Researcher: The target is a cupin 2 conserved barrel domain protein from Protofrankia: MHVSVTAGTALPHDVEATLVRQGLRPYRWSAGPGEIFDEHTHAQHKVLFCVNGKIIFRVGGTDWPMRPGDRLDLPANTRHEAIAGPAGATCVEAFLPATGPQPGDVSV

The starting design is a 67-residue minibinder: NNMENRMRERVHEEVKPLSGIVTVLSRMIRALRASGEDPELLRRLEERREEVRAPIVFFESLGLYPG

The two are predicted to dock like this:
């Protein structure tokens, strides 16, 4: 599995409820204009949806820009950093447990 | 619930300055690794980055800060 951004159409009004029904624990957060999230890794695969604004993830020197509706998949142990656009961004993310839903089981 | 979300927002605001410091430290570390100069300074910066990042990692582990 590699890093990917999948374009979406329209997000449901309640993205969190959809993810909860799929067995995930979603976390909504907002970033201010130009806010930077330092480079790091985590052991679990992360699924993240951009719900407002813009945010760019950088992975291995490659930029992955996200617009509202886009989905990011970050495989386990993938080093990444991010910067929010000039109007900020709002995202909803969830970590996939090792014995739970697989990336292909997650959809909104 | 609203209370959990407000706690996460509060933690986010308190942690955000630390993420900025880590980012500056990471830029300095990359520059020193690329130049190969001053390995003692490189080691000190790497140690400081771990110290500053420790509280960020702590709140991430509690589900109170974005991963």
């Amino acid at each position: 599995m590699h890093v990917s951004v999948t374009a979406g159409t329209a997000l449901p009004h309640d993205v969190e409820a959809t993810l909860v029904r799929q067995g995930l624990r979603p976390y909504r957060w907002s970033a201010g204009p130009g806010e930077i999230f330092d480079e790091h890794t985590h052991a679990q695969h992360k699924v993240l949806f951009c719900v407002n604004g813009k945010i760019i993830f950088r992975v291995g020197g490659t930029d992955w820009p996200m617009r509202p509706g886009d989905r990011l998949d970050l495989p386990a142990n993938t080093r990444h950093e991010a910067i929010a656009g000039p109007a900020g961004a709002t995202c909803v993310e969830a970590f996939l447990p090792a014995t739970g839903p697989q990336p292909g089981d997650v959809s909104v | 619930n609203n209370m959990e979300n407000r706690m996460r927002e509060r933690v986010h605001e308190e942690v955000k300055p630390l993420s900025g410091i880590v980012t500056v430290l990471s830029r300095m570390i990359r520059a020193l690794r690329a130049s190969g100069e001053d390995p003692e300074l490189l080691r000190r910066l790497e140690e400081r980055r771990e110290e500053v990042r420790a509280p960020i990692v702590f709140f991430e582990s509690l589900g109170l800060y974005p991963g």

Where do they meet?

Modeller: Across target strands and loops. Binder helix 1 lies against target Tyr27 and Glu35 through Asp38, helix 2 reaches Asp38, and the tail meets Trp29, His40, Lys46 and Glu93. All structures and binding outcomes here are computed, not measured.

Researcher: How does the binder mutation Val22→Leu change affinity?

Modeller: It is predicted to lower it. Val22, in helix 1, rests against target Asp38. Leucine may be too bulky there, but the candidate has no reliable pose to check.

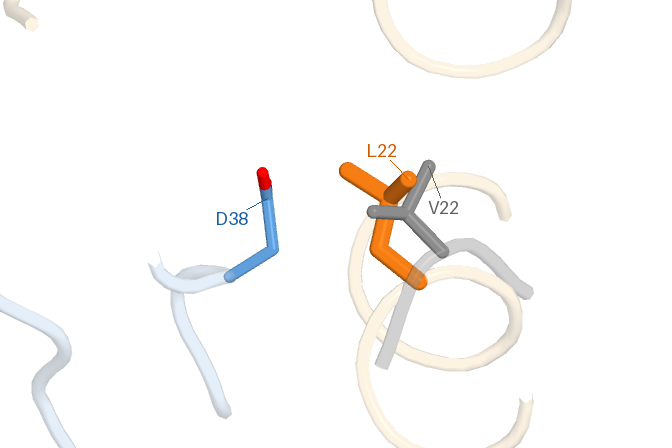
Val22→Leu overlaid on the earlier pose near target Asp38, with the old side chain gray, the new orange and target residues blue. Here and below, any dashes link polar atoms that lie close in one sampled model; the description keeps to bonds found in a majority of the models.

Researcher: How does Tyr65→Arg stack up against the current lead, still the starting design?

Modeller: Behind it, as modelled. This tail tyrosine only grazes target Phe37, and the arginine candidate's placement is uncertain, leaving the loss unexplained.

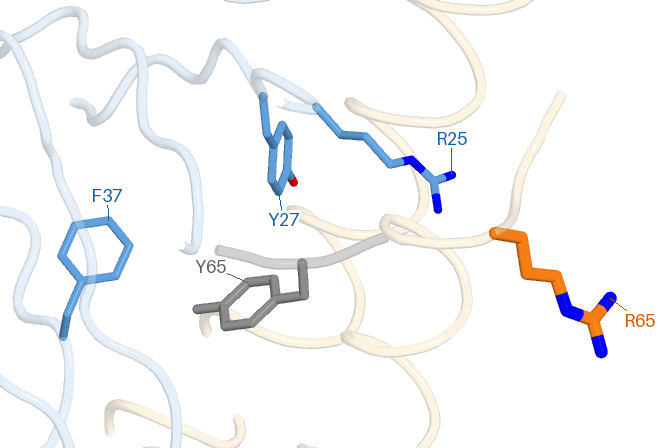
Tyr65→Arg overlaid on the earlier pose, with target Arg25, Tyr27 and Phe37.

Researcher: Any binding penalty from Glu60→Met?

Modeller: Yes, a predicted one. Glu60, in helix 2, brushes target His40. Its polar tip may matter, though methionine yields no dependable pose.

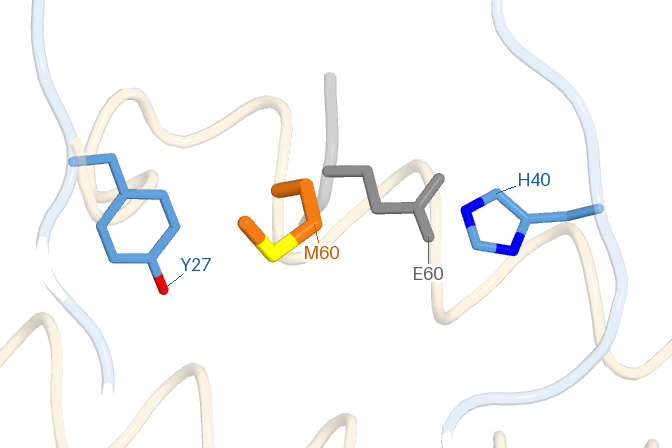
Glu60→Met overlaid on the earlier pose, with target Tyr27 and His40.

Researcher: Is Asn5→Asp a gain or a loss?

Modeller: A computed loss. It adds negative charge to helix 1, but Asn5 has no lasting target contact and the candidate docks uncertainly, so the cause is unclear.

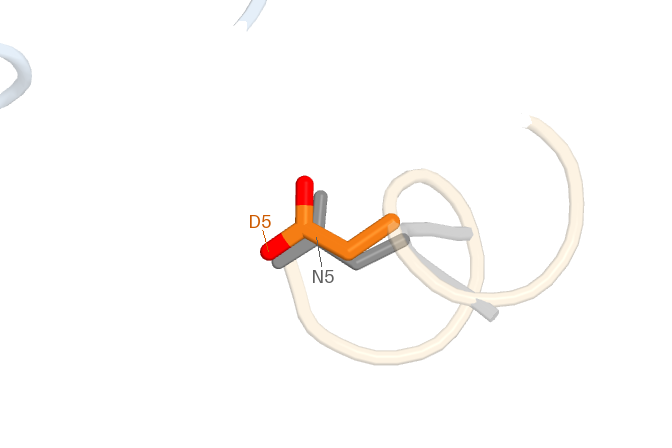
Asn5→Asp overlaid on the earlier pose, with no target residue close enough to draw.

Researcher: What does Gly63→Glu do to affinity?

Modeller: It is expected to lower it. Gly63 has no regular target partner, and no clear pose emerges with glutamate. Perhaps the tail needs glycine's flexibility here.

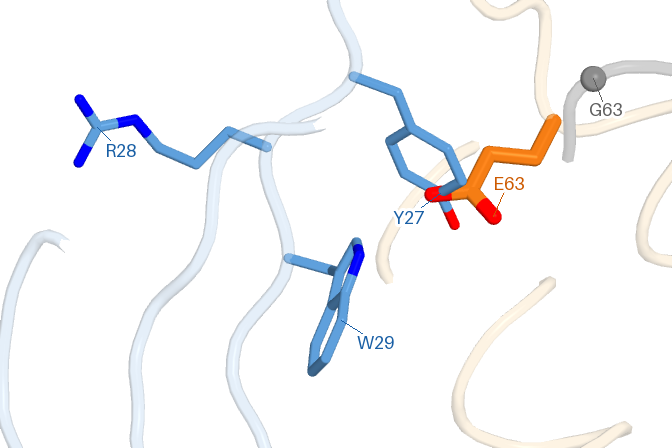
Gly63→Glu overlaid on the earlier pose, with target Tyr27, Arg28 and Trp29.

Researcher: How does Ser19→Glu compare with the current lead?

Modeller: It is predicted to trail. Ser19, in helix 1, hydrogen-bonds to the backbone of target Ile36 and Asp38. A longer, acidic side chain may fit poorly there, though its position is unresolved.

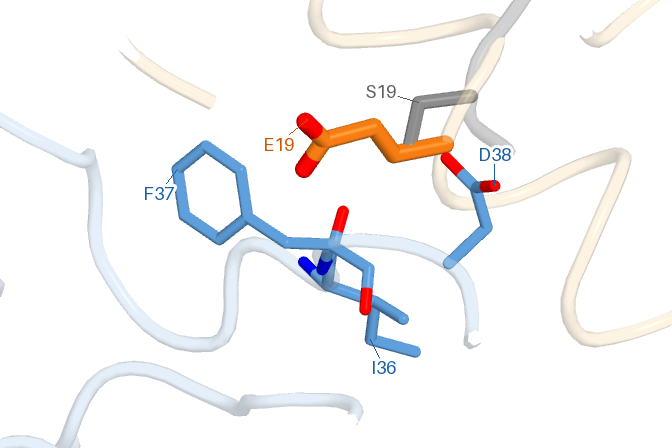
Ser19→Glu overlaid on the earlier pose, with target Ile36, Phe37 and Asp38.

Researcher: Does Arg8→Tyr carry a penalty?

Modeller: A modelled one, yes. Arg8, in helix 1, lies against target Tyr27. A flexible cation may suit that ring better than another ring does, but the candidate cannot be placed reliably.

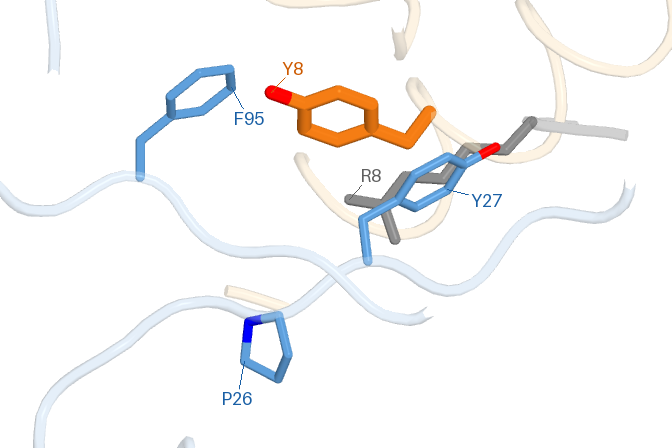
Arg8→Tyr, with target Pro26, Tyr27 and Phe95.

Researcher: Gain or loss for Pro66→Asn?

Modeller: A predicted loss. The tail's Pro66 sits against target Trp29. Asparagine gives up that rigid, nonpolar ring, which may be why no convincing pose appears.

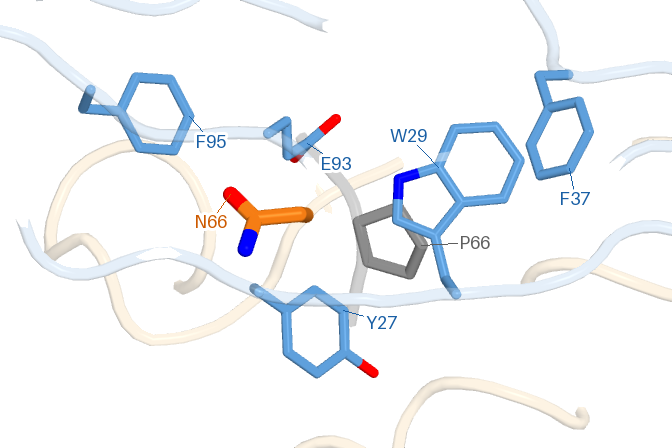
Pro66→Asn, with target Tyr27, Trp29, Phe37, Glu93 and Phe95.

Researcher: How does Leu64→Gln affect affinity?

Modeller: Computed affinity falls. This tail leucine makes no sustained target contact, and the more polar candidate has no settled pose, so contacts offer no explanation.

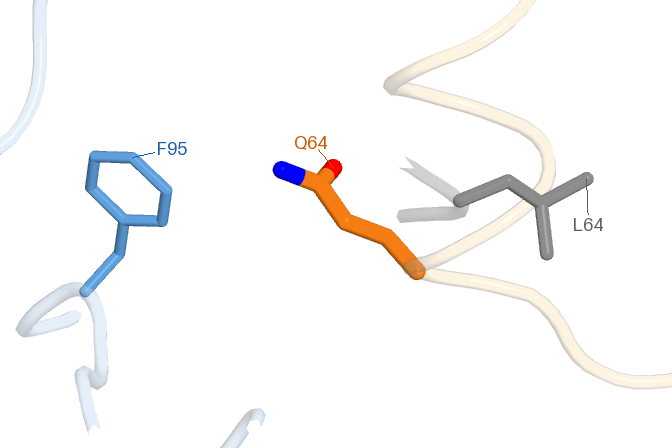
Leu64→Gln overlaid on the earlier pose, with target Phe95.

Researcher: Where does Val57→Arg stand against the current lead?

Modeller: Far ahead in the predictions, so it replaces the starting design. Val57, in helix 2, has no steady partner, while arginine just reaches target Glu39. Elsewhere, binder Asn5 gains a hydrogen bond to target Pro26's backbone, and binder Val22 leaves target Asp38. Positive charge near acidic Asp38 and Glu39 plausibly helps, though so light a touch hardly explains the whole gain.

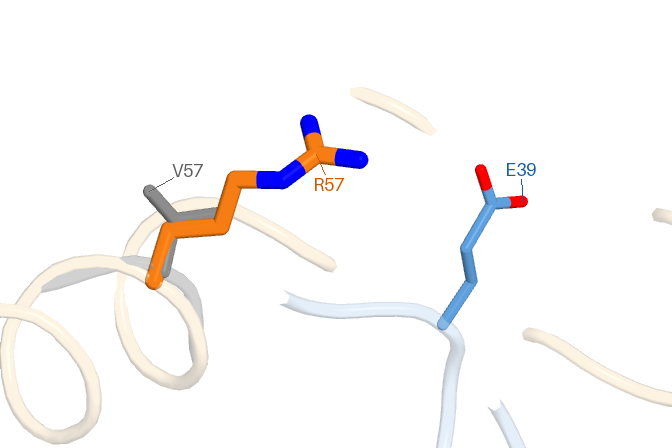
Val57→Arg near target Glu39, with the old binder overlaid on the new pose.

Researcher: With Arg57 in place, any penalty from Arg53→Asp?

Modeller: A large predicted one. Arg53, in helix 2, forms a salt bridge with target Asp38. Reversing the charge probably turns attraction into repulsion, and no trustworthy pose remains.

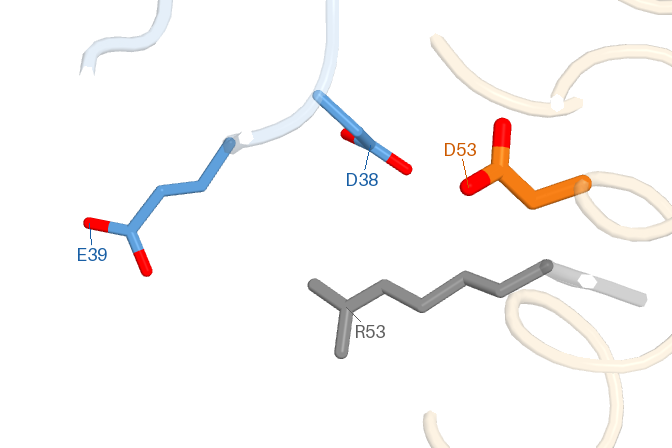
Arg53→Asp, with target Asp38 and Glu39.

Researcher: Is Glu60→Met a gain or a loss on this lead?

Modeller: A large computed loss. Glu60 now lies against target His40 and hydrogen-bonds to Thr41's backbone. Methionine touches target Phe37, Asp38 and His40 but loses that bond. Helix 1 contacts shift too: binder Asn5 and Glu9 let go of target Tyr27, and binder His12 switches its hydrogen bond from target Glu35 to Tyr27. Extra packing apparently cannot replace the polar anchor.

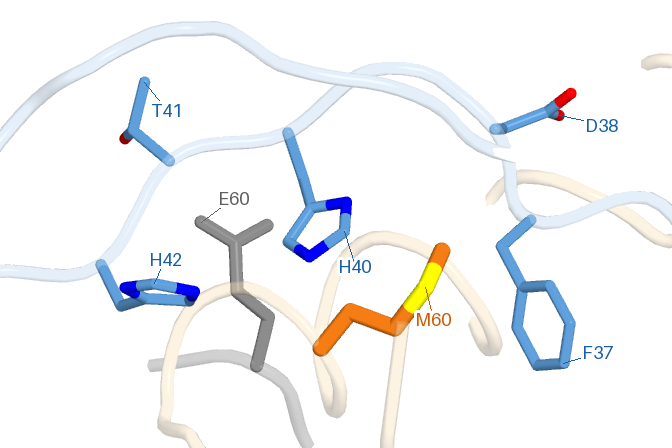
Glu60→Met, with target Phe37, Asp38, His40, Thr41 and His42.

Researcher: How does Gly67→Ala change affinity?

Modeller: It is predicted to raise it, and the mutation is kept. The binder's terminal glycine hydrogen-bonds through its backbone to target His40, His42, Lys46, His80 and Glu93. Alanine retains only the His80 and Glu93 bonds but nestles against Trp29, Phe37 and Phe57. Its methyl likely fills an aromatic pocket, outweighing the lost bonds.

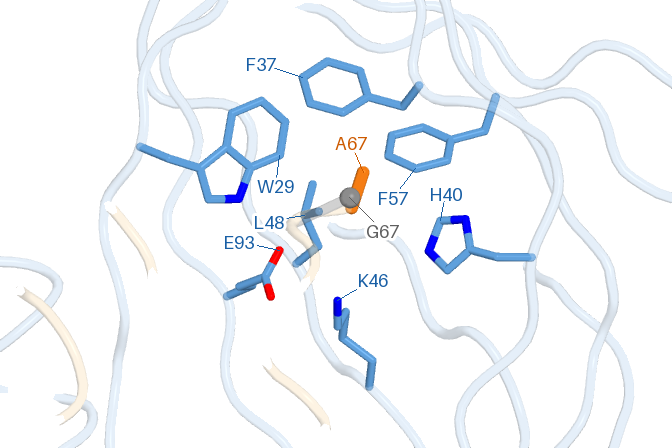
Gly67→Ala, with target Trp29, Phe37, His40, Lys46, Phe57 and Glu93.

Researcher: How does Thr23→Phe stack up against the current lead?

Modeller: Ahead, as modelled, so it carries forward. Both side chains meet target Ile36 from helix 1, but phenylalanine may cover that hydrophobic residue better. Binder Ser19 also gains packing against Ile36, and binder His12 against target Trp29.

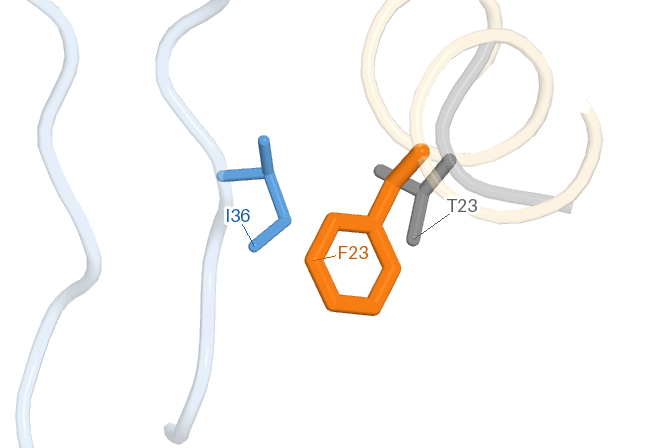
Thr23→Phe, with target Ile36.

Researcher: Any penalty from Pro66→Ser?

Modeller: A large one is predicted. Proline rests against target Trp29 and Phe37, whereas serine hydrogen-bonds to Glu93. Binder Ala67 gains a bond to target His40, but helix 1 loses polar links to Arg25, Pro26 and Tyr27. As with asparagine, a polar residue seems a poor substitute for proline's ring.

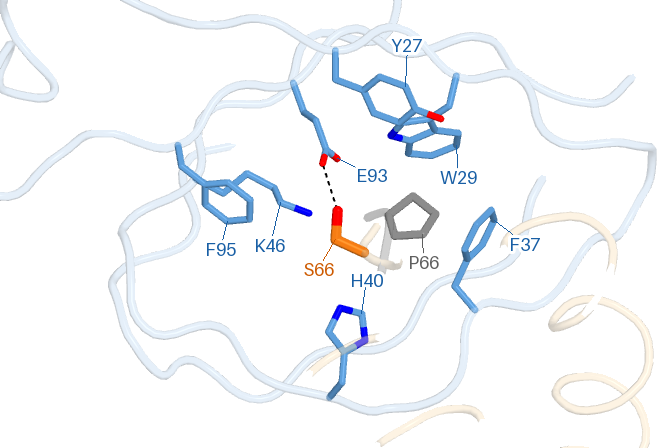
Pro66→Ser, with target Tyr27, Trp29, Phe37, His40 and Glu93.

Researcher: Is Asn1→Val a gain or a loss?

Modeller: About a wash in the predictions, so the current lead stays. Asparagine, at the binder's N-terminus, leans on target Arg25, which valine only skims. That contact seems to matter little.

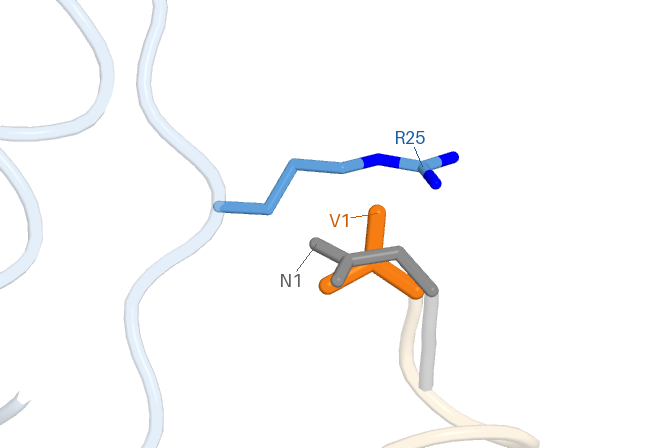
Asn1→Val, with target Arg25.

Researcher: Which design is best overall?

Modeller: The one combining Val57→Arg, Gly67→Ala and Thr23→Phe, predicted to bind far better than the start, with a confidently modelled interface: NNMENRMRERVHEEVKPLSGIVFVLSRMIRALRASGEDPELLRRLEERREEVRAPIRFFESLGLYPA

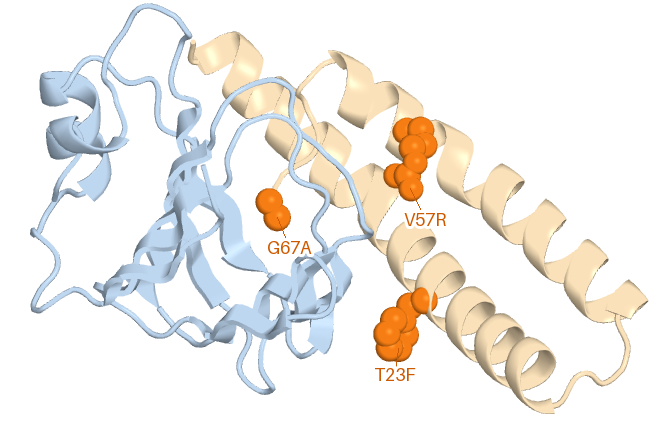
The final complex, with the target pale blue, the binder pale orange and side chains that differ from the start as orange spheres.

Researcher: What does this target want from a binder?

Modeller: The predictions favor arginines at binder positions 53 and 57, facing target Asp38 and Glu39. Both form salt bridges in the final complex, although Arg57 also sits near the like charge of target Arg79. They favor glutamate at 60 for target His40 and Thr41, proline at 66 and alanine at 67 for the aromatic pocket, and phenylalanine at 23 over Ile36. Along helix 1, binder Glu4, Asn5, Arg8 and Glu9 hold target Arg25 through Tyr27, while binder His12 and Lys16 engage target Glu35.

They most strongly disfavor aspartate at 53, methionine at 60 and serine at 66. Longer side chains at 19 and 22 and the substitutions tried at 5, 8 and 63 through 65 also fare worse, though uncertain poses leave the reasons open.